# Designing a nanobody against a bacterial FHA domain-containing protein

Target sequence: MGAIQVLSGAAAGRTLDLNKDLTTIGKSGGDVAVVTRRPGGYYLTPVEGKPPMLNGRPMDAQAQPLCDHDIVEMAGVRLEFYLKA

Starting nanobody, numbered sequentially along the chain: QVQLQESGGGLVQAGGSLRLSCAASGRTSSLAAVGWFRQAPGKEREFVATIELDSGGAYYTDSVKGRFTISRDNAKNTVYLQMNSLKPDDTAVYYCAASTVIPLYLYKADSYDYWGQGTQVTVSS

Predicted complex (target, then binder):
Amino acid sequence: MGAIQVLSGAAAGRTLDLNKDLTTIGKSGGDVAVVTRRPGGYYLTPVEGKPPMLNGRPMDAQAQPLCDHDIVEMAGVRLEFYLKA
Amino acid sequence: QVQLQESGGGLVQAGGSLRLSCAASGRTSSLAAVGWFRQAPGKEREFVATIELDSGGAYYTDSVKGRFTISRDNAKNTVYLQMNSLKPDDTAVYYCAASTVIPLYLYKADSYDYWGQGTQVTVSS
């Protein structure tokens, strides 16, 4: 089971459980990304606007696997992906 | 398109309770989060609470924690705000708002795509 924790800003500490096959995050009309749950794990895909940074590197348009404790930055917010026990 | 309709506002004495409802219609399967904002006369619209529709995760502004509870009934496409221990400072027009994405800035009004017309809550001392 995967989750995202917000690390920065006024909502720091907020957690989002990734209990759907497709979870869309961001701001409609701005920067948007989707997290997909697949049999082999979770993947992050940029959808609209500026692509996220994944572990300090800009993403291109392709889906990237998310690993436990990966850091995602988008729309000025730092996020941590993690796997729950 | 999505339409939101609030109900349940009214006049209540301090210490009382009200339950607000936000009924969604239209393309409701596209919604990811629904929340409540409020606006008192002469003030900016402020965040009250948001619920993530799939997970049930709920978030509140500090001034309402422990007094207000946001909940959802996905089968009825309705979100509720149970407001207990009401204070005169809670007097405002309450707006339901909905987003098609999980907002990263859940406290900001511009993170929400759809808005209801508002329902007046007046708390008398």

All structures and outcomes here are a model's predictions, plausible but untested by experiment.

## Round 1: Tyr59 to Ser

Problem: The binder's Tyr59, in CDR2, rests against target Arg14 and hydrogen-bonds to the backbone of target Thr15. What happens when it becomes Ser?

Solution: Predicted affinity falls sharply, and Tyr59 stays. The model cannot place the variant reliably on the target. Ser is probably too short to supply either the ring's packing or its distant hydroxyl.

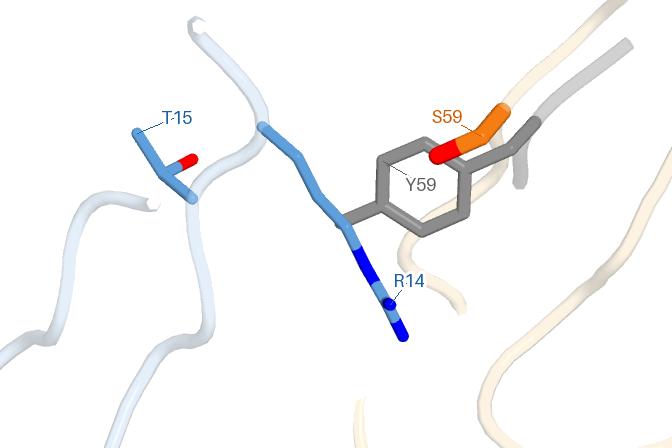
Tyr59 to Ser, with the old side chain in gray, the new one in orange, and target Arg14 and Thr15 in blue. The close-ups each come from a single predicted structure, whose polar contacts are dashed; the text goes by what most predictions agree on, which may be fewer bonds.

## Round 2: Tyr105 to Asn

Problem: In CDR3, Tyr105 lies against target Ala75 and Val77 and hydrogen-bonds to the Ala75 backbone. How does the smaller Asn compare?

Solution: It outperforms Tyr in silico and enters the working design. Asn105 keeps the hydrogen bond but gives up the packing, and binder Ile102 loses contact with target Ile25. These losses do not explain the gain, though a compact polar group may suit this spot better than a bulky ring.

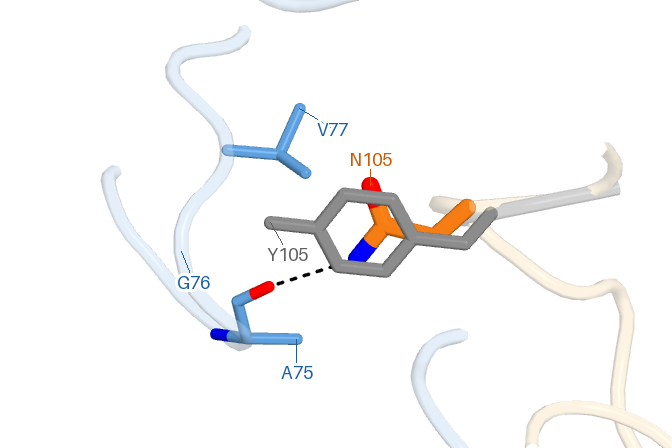
Tyr105 to Asn, beside target Ala75, Gly76 and Val77.

## Round 3: Val101 to Met

Problem: Val101, in CDR3, touches the target from Thr24 through Ser28, and at Val32. Does the longer Met change anything?

Solution: Predicted affinity holds about level, so Val101 remains. Met keeps these contacts except Ile25. Binder Ile102 and Leu106 pick up target Ile25 and Ala11, respectively, while binder Leu104 loses its packing and hydrogen bond with target Gly26, and binder Asp113 its bond to target Ser28. The gains and losses may cancel.

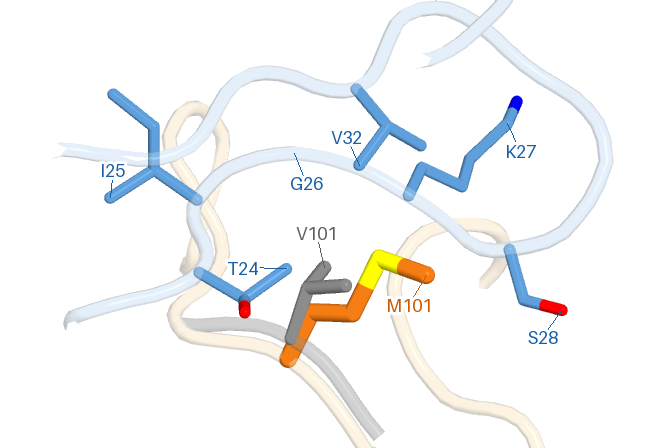
Val101 to Met, with target Thr24 through Ser28 and Val32.

## Round 4: Leu104 to Arg

Problem: Leu104, in CDR3, nestles against target Ile25, Gly26, Met74 and Leu79, and shares a backbone hydrogen bond with Gly26. What does Arg do here?

Solution: The variant underperforms by a wide margin in silico and is dropped. No dependable binding geometry emerges. The likely cause is that a charged group is costly to bury in a hydrophobic patch.

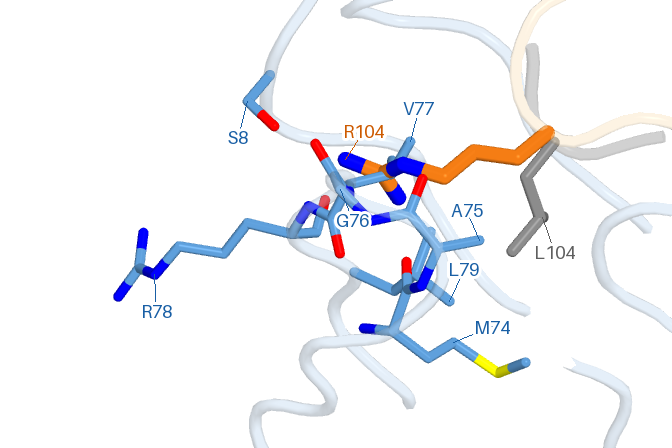
Leu104 to Arg, overlaid on the earlier design's pose, with target Ser8 and Met74 through Leu79.

## Round 5: Tyr107 to Glu

Problem: Tyr107, in CDR3, leans on Ala10 in a target loop. What follows from exchanging the ring for an acidic Glu?

Solution: Predicted affinity rises, and Glu107 is carried forward. It still touches Ala10, while binder Ile102 gains packing against target Thr24 and Ile25. Glu forms no salt bridge, but its charge may complement a target site that includes Arg14, Lys20 and Lys27.

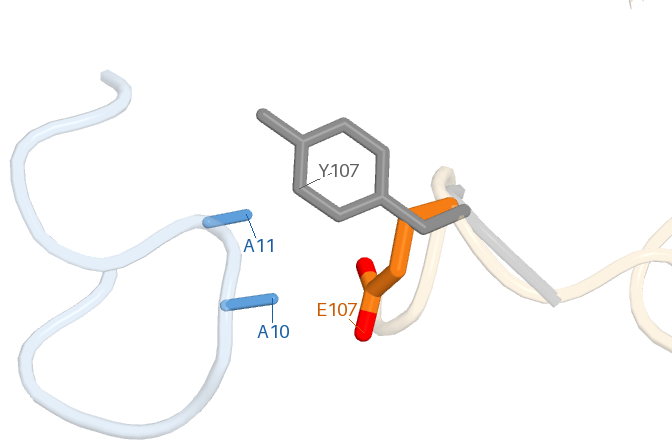
Tyr107 to Glu, near target Ala10 and Ala11.

## Round 6: Gly57 to Ser

Problem: Gly57, in CDR2, makes no lasting contact with the target. Does a Ser side chain matter there?

Solution: The two perform about equally in silico, and Gly57 stays. Ser finds no steady partner either, which probably explains the indifference, although binder Ile102 stops packing against target Thr24.

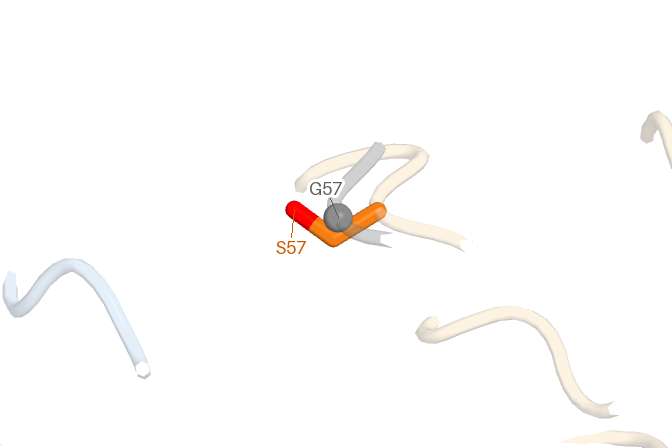
Gly57 to Ser, with no target residue near enough to draw.

## Round 7: Pro103 to Val

Problem: The backbone of Pro103, in CDR3, hydrogen-bonds to target Arg14. How does the design respond to Val?

Solution: Predicted affinity falls steeply, so Pro103 is retained. Val makes the same bond, leaving the result unexplained by contacts. Proline's ring restricts the backbone and may hold CDR3 in the shape that fits the target.

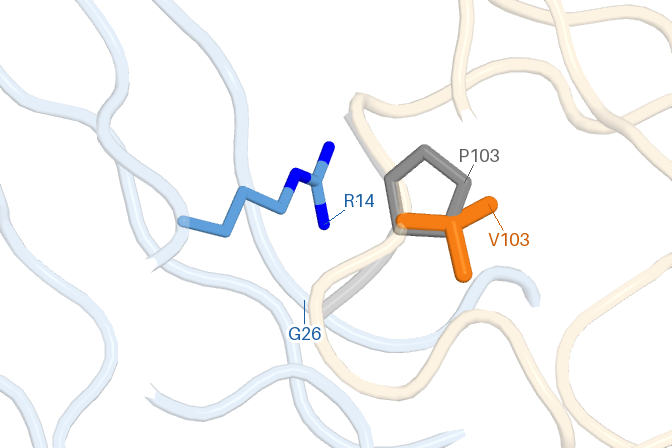
Pro103 to Val, with target Arg14 and Gly26.

## Round 8: Ile102 to Leu

Problem: Ile102, in CDR3, presses on target strand residues Leu16, Thr24 and Ile25, and its backbone hydrogen-bonds to those of Thr24 and Gly26. How does its isomer Leu fare?

Solution: Leu underperforms in silico and is not adopted. It preserves the backbone bonds and the Ile25 contact but loses the other packing, and binder Thr100 loses a hydrogen bond to target Ser28. Side-chain shape appears to matter here, beyond hydrophobicity alone.

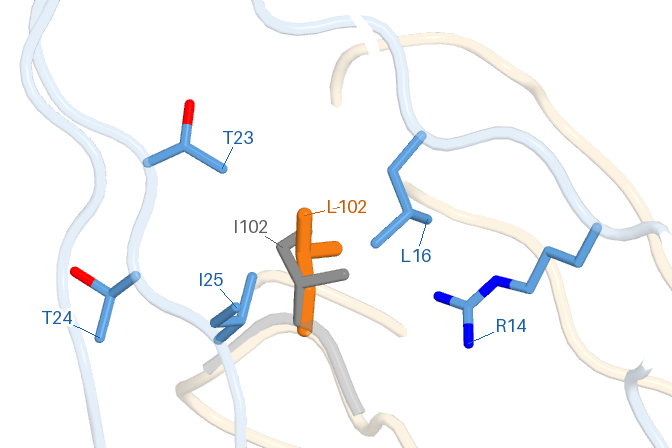
Ile102 to Leu, among target Leu16, Thr24 and Ile25.

## Round 9: Glu107 to Arg

Problem: The binder's Glu107 sits against target Ala10. What is the effect of reversing its charge with Arg?

Solution: There is a large fall in predicted affinity, and Glu107 stays. Arg also touches Ala10, so contacts do not separate them. Repulsion from the site's basic residues would fit both this result and Glu's advantage over Tyr.

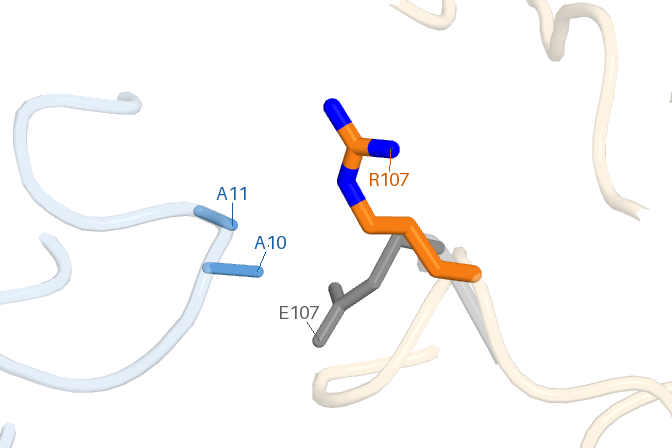
Glu107 to Arg, near target Ala10 and Ala11.

## Round 10: Ile102 to Pro

Problem: The binder's Ile102 combines packing against target Leu16, Thr24 and Ile25 with backbone bonds to Thr24 and Gly26. What if it becomes Pro?

Solution: Pro underperforms heavily in silico, and Ile102 remains. The model settles on no trustworthy complex. Proline has no backbone NH to donate, so it probably disrupts the pairing with the target's backbone as well as the side-chain fit.

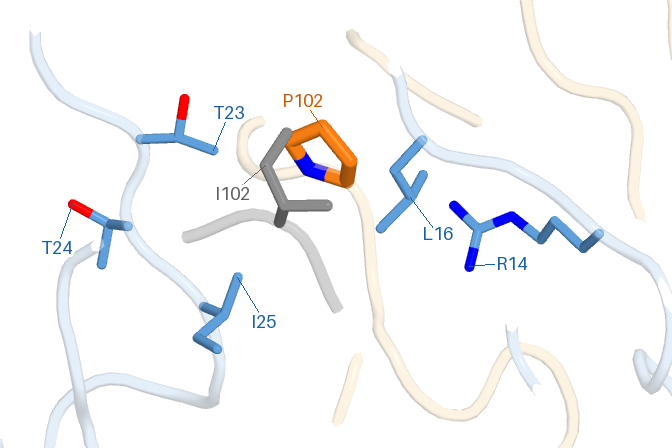
Ile102 to Pro, with target Leu16, Thr24 and Ile25.

## Round 11: Asn105 to Thr

Problem: The binder's Asn105 hydrogen-bonds to the backbone of target Ala75. How does Thr, also small and polar, compare?

Solution: Predicted affinity is essentially unchanged, and Asn105 is kept. Thr only grazes target Ala75 and Val77, and binder Ile102 loses its packing against target Thr24. The Ala75 bond therefore seems dispensable: Tyr has it and trails Asn, whereas Thr lacks it and keeps pace.

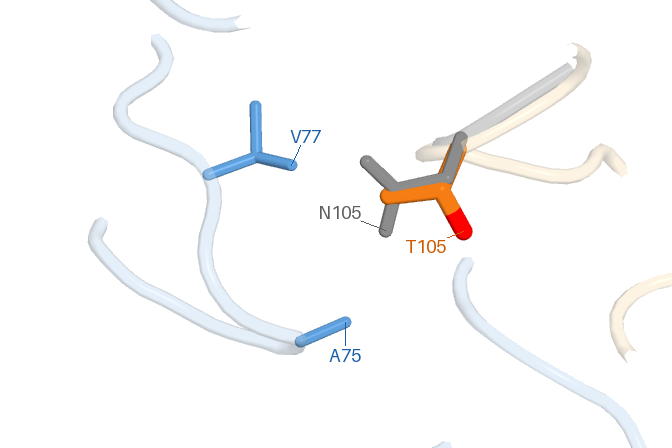
Asn105 to Thr, beside target Ala75 and Val77.

## Round 12: Asp54 to Pro

Problem: Asp54, in CDR2, lies against Lys20 in a target loop and forms a salt bridge with it. What does replacement with Pro bring?

Solution: Predicted affinity falls, so Asp54 stays. Pro still touches Lys20 but cannot pair with its charge. The missing salt bridge is the likely cost, though a stiffer CDR2 could contribute.

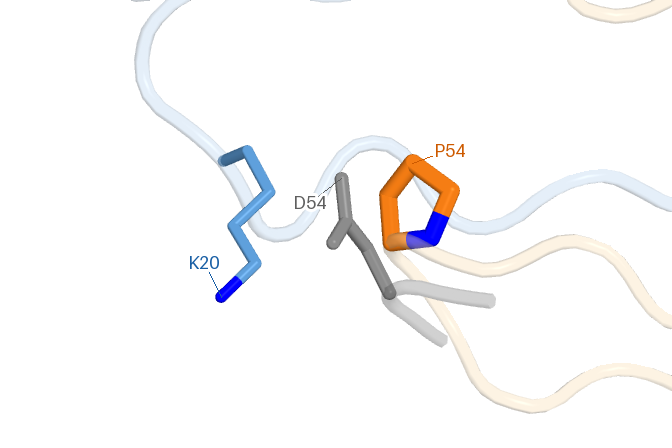
Asp54 to Pro, next to target Lys20.

## Round 13: Leu106 to Pro

Problem: Leu106, in CDR3, rests on target Arg14. What happens with Pro at this position?

Solution: The variant far outperforms the working design in silico and takes its place. Pro106 touches target Ala11 as well as Arg14, while binder Ile102 gives up packing against target Thr24. The ring plausibly fits this surface closely while steadying a bend in CDR3.

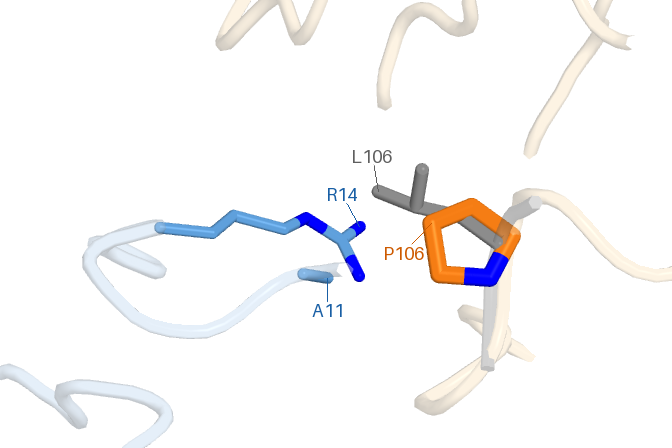
Leu106 to Pro, with target Ala11 and Arg14.

## Round 14: Glu52 to Ser

Problem: Glu52, in CDR2, forms a salt bridge with target Arg14. How does a short, neutral Ser perform?

Solution: It roughly ties with Glu in silico, and Glu52 remains. Ser has no persistent target contact, and binder Ile102 slips away from target Ile25. This salt bridge apparently adds little, perhaps because its attraction barely repays the cost of stripping water from both charges.

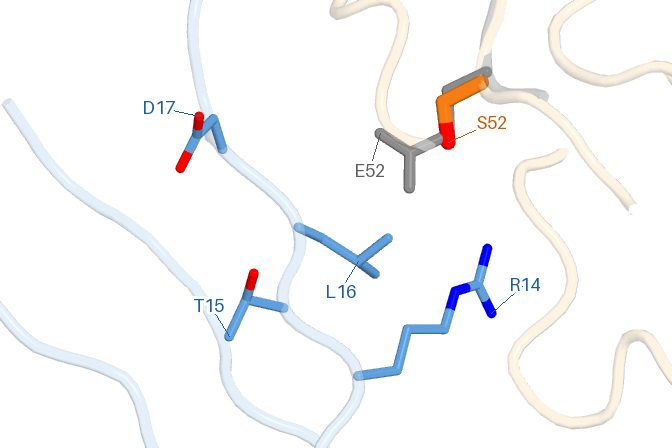
Glu52 to Ser, with target Arg14 through Asp17.

## Round 15: Ile102 to Asn

Problem: The binder's Ile102 now touches target Leu16 and Ile25, with its backbone still bonded to Thr24 and Gly26. What does a polar Asn do?

Solution: Predicted affinity falls a long way, and Ile102 is retained. Asn keeps the Leu16 contact and backbone pairing, and adds a hydrogen bond to the Thr24 backbone. Binder Glu52 also reaches target Leu16, but neither Asn102 nor binder Leu104 covers target Ile25. An extra polar bond seems poor compensation for a well-shaped hydrophobic side chain.

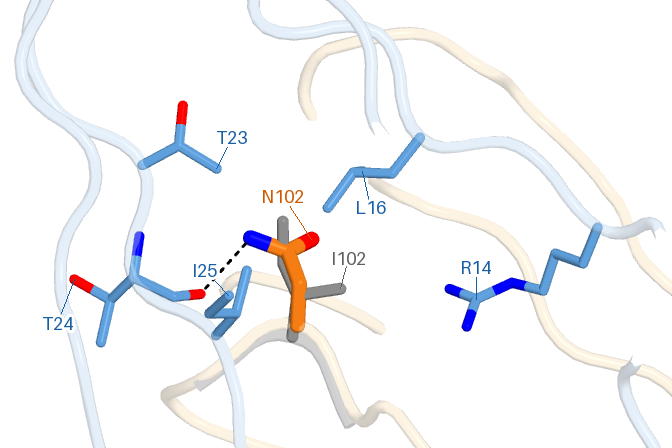
Ile102 to Asn, among target Leu16, Thr24 and Ile25.

## Round 16: Asn105 to Asp

Problem: The binder's Asn105 bonds to the backbone of target Ala75. What comes of Asp, similar in shape but negatively charged?

Solution: Asp underperforms in silico, leaving Asn105 in place. It loses the bond and merely brushes target Ala75 and Val77. Since Thr sheds that bond without penalty, the likelier problem is negative charge near a backbone carbonyl and nonpolar side chains.

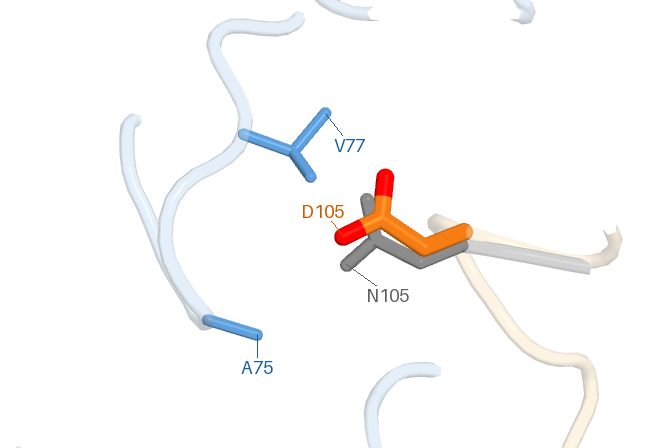
Asn105 to Asp, beside target Ala75 and Val77.

## Round 17: Pro106 to Ser

Problem: The binder's Pro106 fits against target Ala11 and Arg14. How does the more flexible Ser fare?

Solution: Predicted affinity falls greatly, and Pro106 stays. Ser makes only glancing contact with both residues. It probably sacrifices the ring's nonpolar surface and its backbone restraint together.

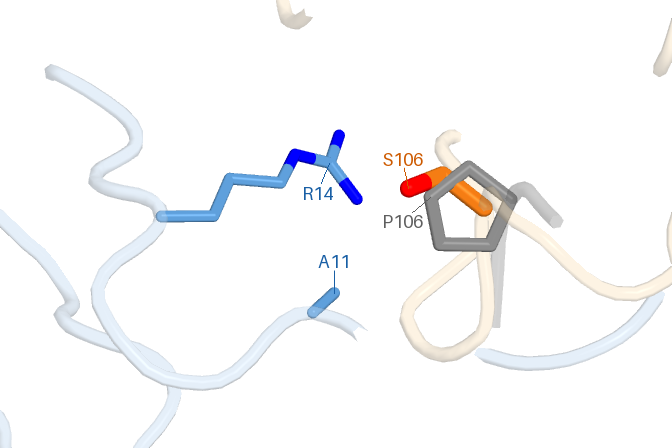
Pro106 to Ser, with target Ala11 and Arg14.

## Round 18: Pro106 to Asn

Problem: What if the binder's Pro106, in contact with target Ala11 and Arg14, becomes Asn, with its longer polar side chain?

Solution: Asn underperforms severely in silico and is set aside. It keeps only the Arg14 contact. Binder Tyr59 shifts its hydrogen bond from the backbone of target Ala10 to that of Thr15 and leaves Ala11, while binder Glu107 loses target Ala10. With Leu, Ser and Asn all trailing it, Pro appears to help seat the binder against this target loop.

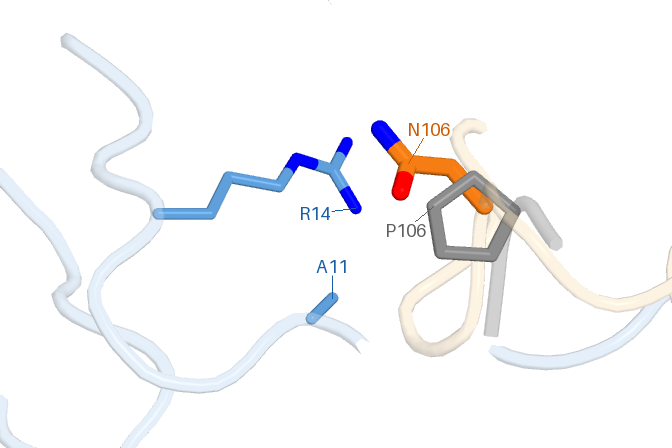
Pro106 to Asn, with target Ala11 and Arg14.

## Round 19: Glu52 to Asp

Problem: The binder's Glu52 pairs with the charge of target Arg14. Does shortening it to Asp make a difference?

Solution: Predicted affinity hardly moves, and Glu52 is kept. Asp preserves the salt bridge, while binder Ile102 loses contact with target Ile25. Together with Ser, this suggests a tolerant position.

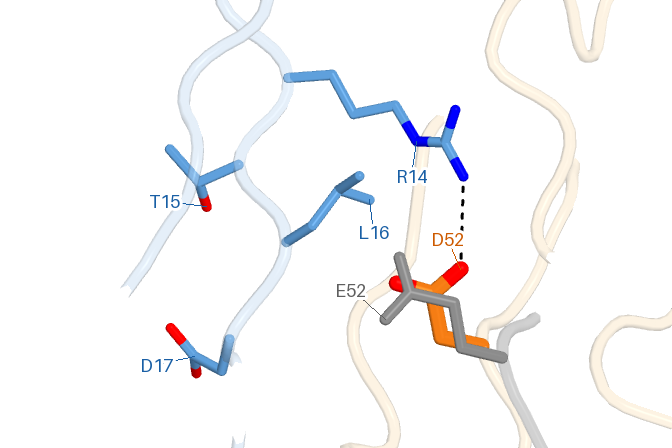
Glu52 to Asp, with target Arg14 through Asp17.

## The resulting design

The best design carries Tyr105 to Asn, Leu106 to Pro and Tyr107 to Glu. It far outperforms the starting nanobody in silico, and its interface is modelled with confidence.

Final sequence: QVQLQESGGGLVQAGGSLRLSCAASGRTSSLAAVGWFRQAPGKEREFVATIELDSGGAYYTDSVKGRFTISRDNAKNTVYLQMNSLKPDDTAVYYCAASTVIPLNPEKADSYDYWGQGTQVTVSS

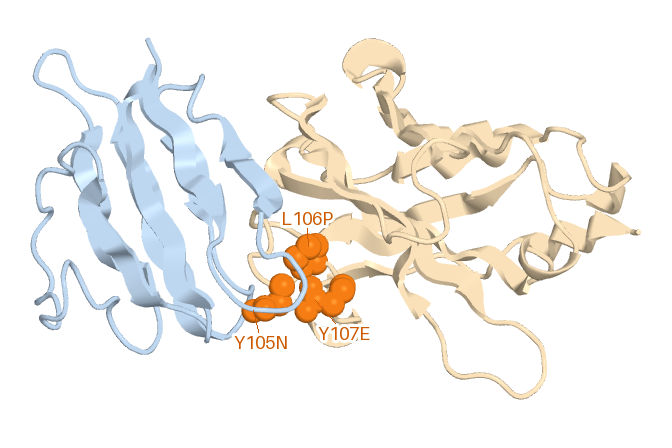
The final complex, with the target in pale blue, the binder in pale orange and the replaced side chains as orange spheres.

## What this target wants from a binder

The predictions favor a CDR3 that pairs its backbone with target Thr24 and Gly26 and presents well-fitted hydrophobic side chains. Binder Ile102 covers target Leu16 and Ile25, and even Leu falls short there. Binder Leu104 occupies the patch around target Ile25, Met74, Val77 and Leu79. Prolines are favored at binder positions 103 and 106, probably for the loop shape they impose, along with a small, neutral polar residue at 105 and an acidic one at 107.

In CDR2, the predictions favor Tyr59 against target Arg14 and Asp54 paired with target Lys20. Binder positions 52, 57 and 101 tolerate the replacements tried.

On the binder, the predictions argue against Pro or a polar side chain at 102, positive charge at 104 or 107, a bulky ring or negative charge at 105, shrinking Tyr59, exchanging Asp54 for Pro, and giving up either CDR3 proline.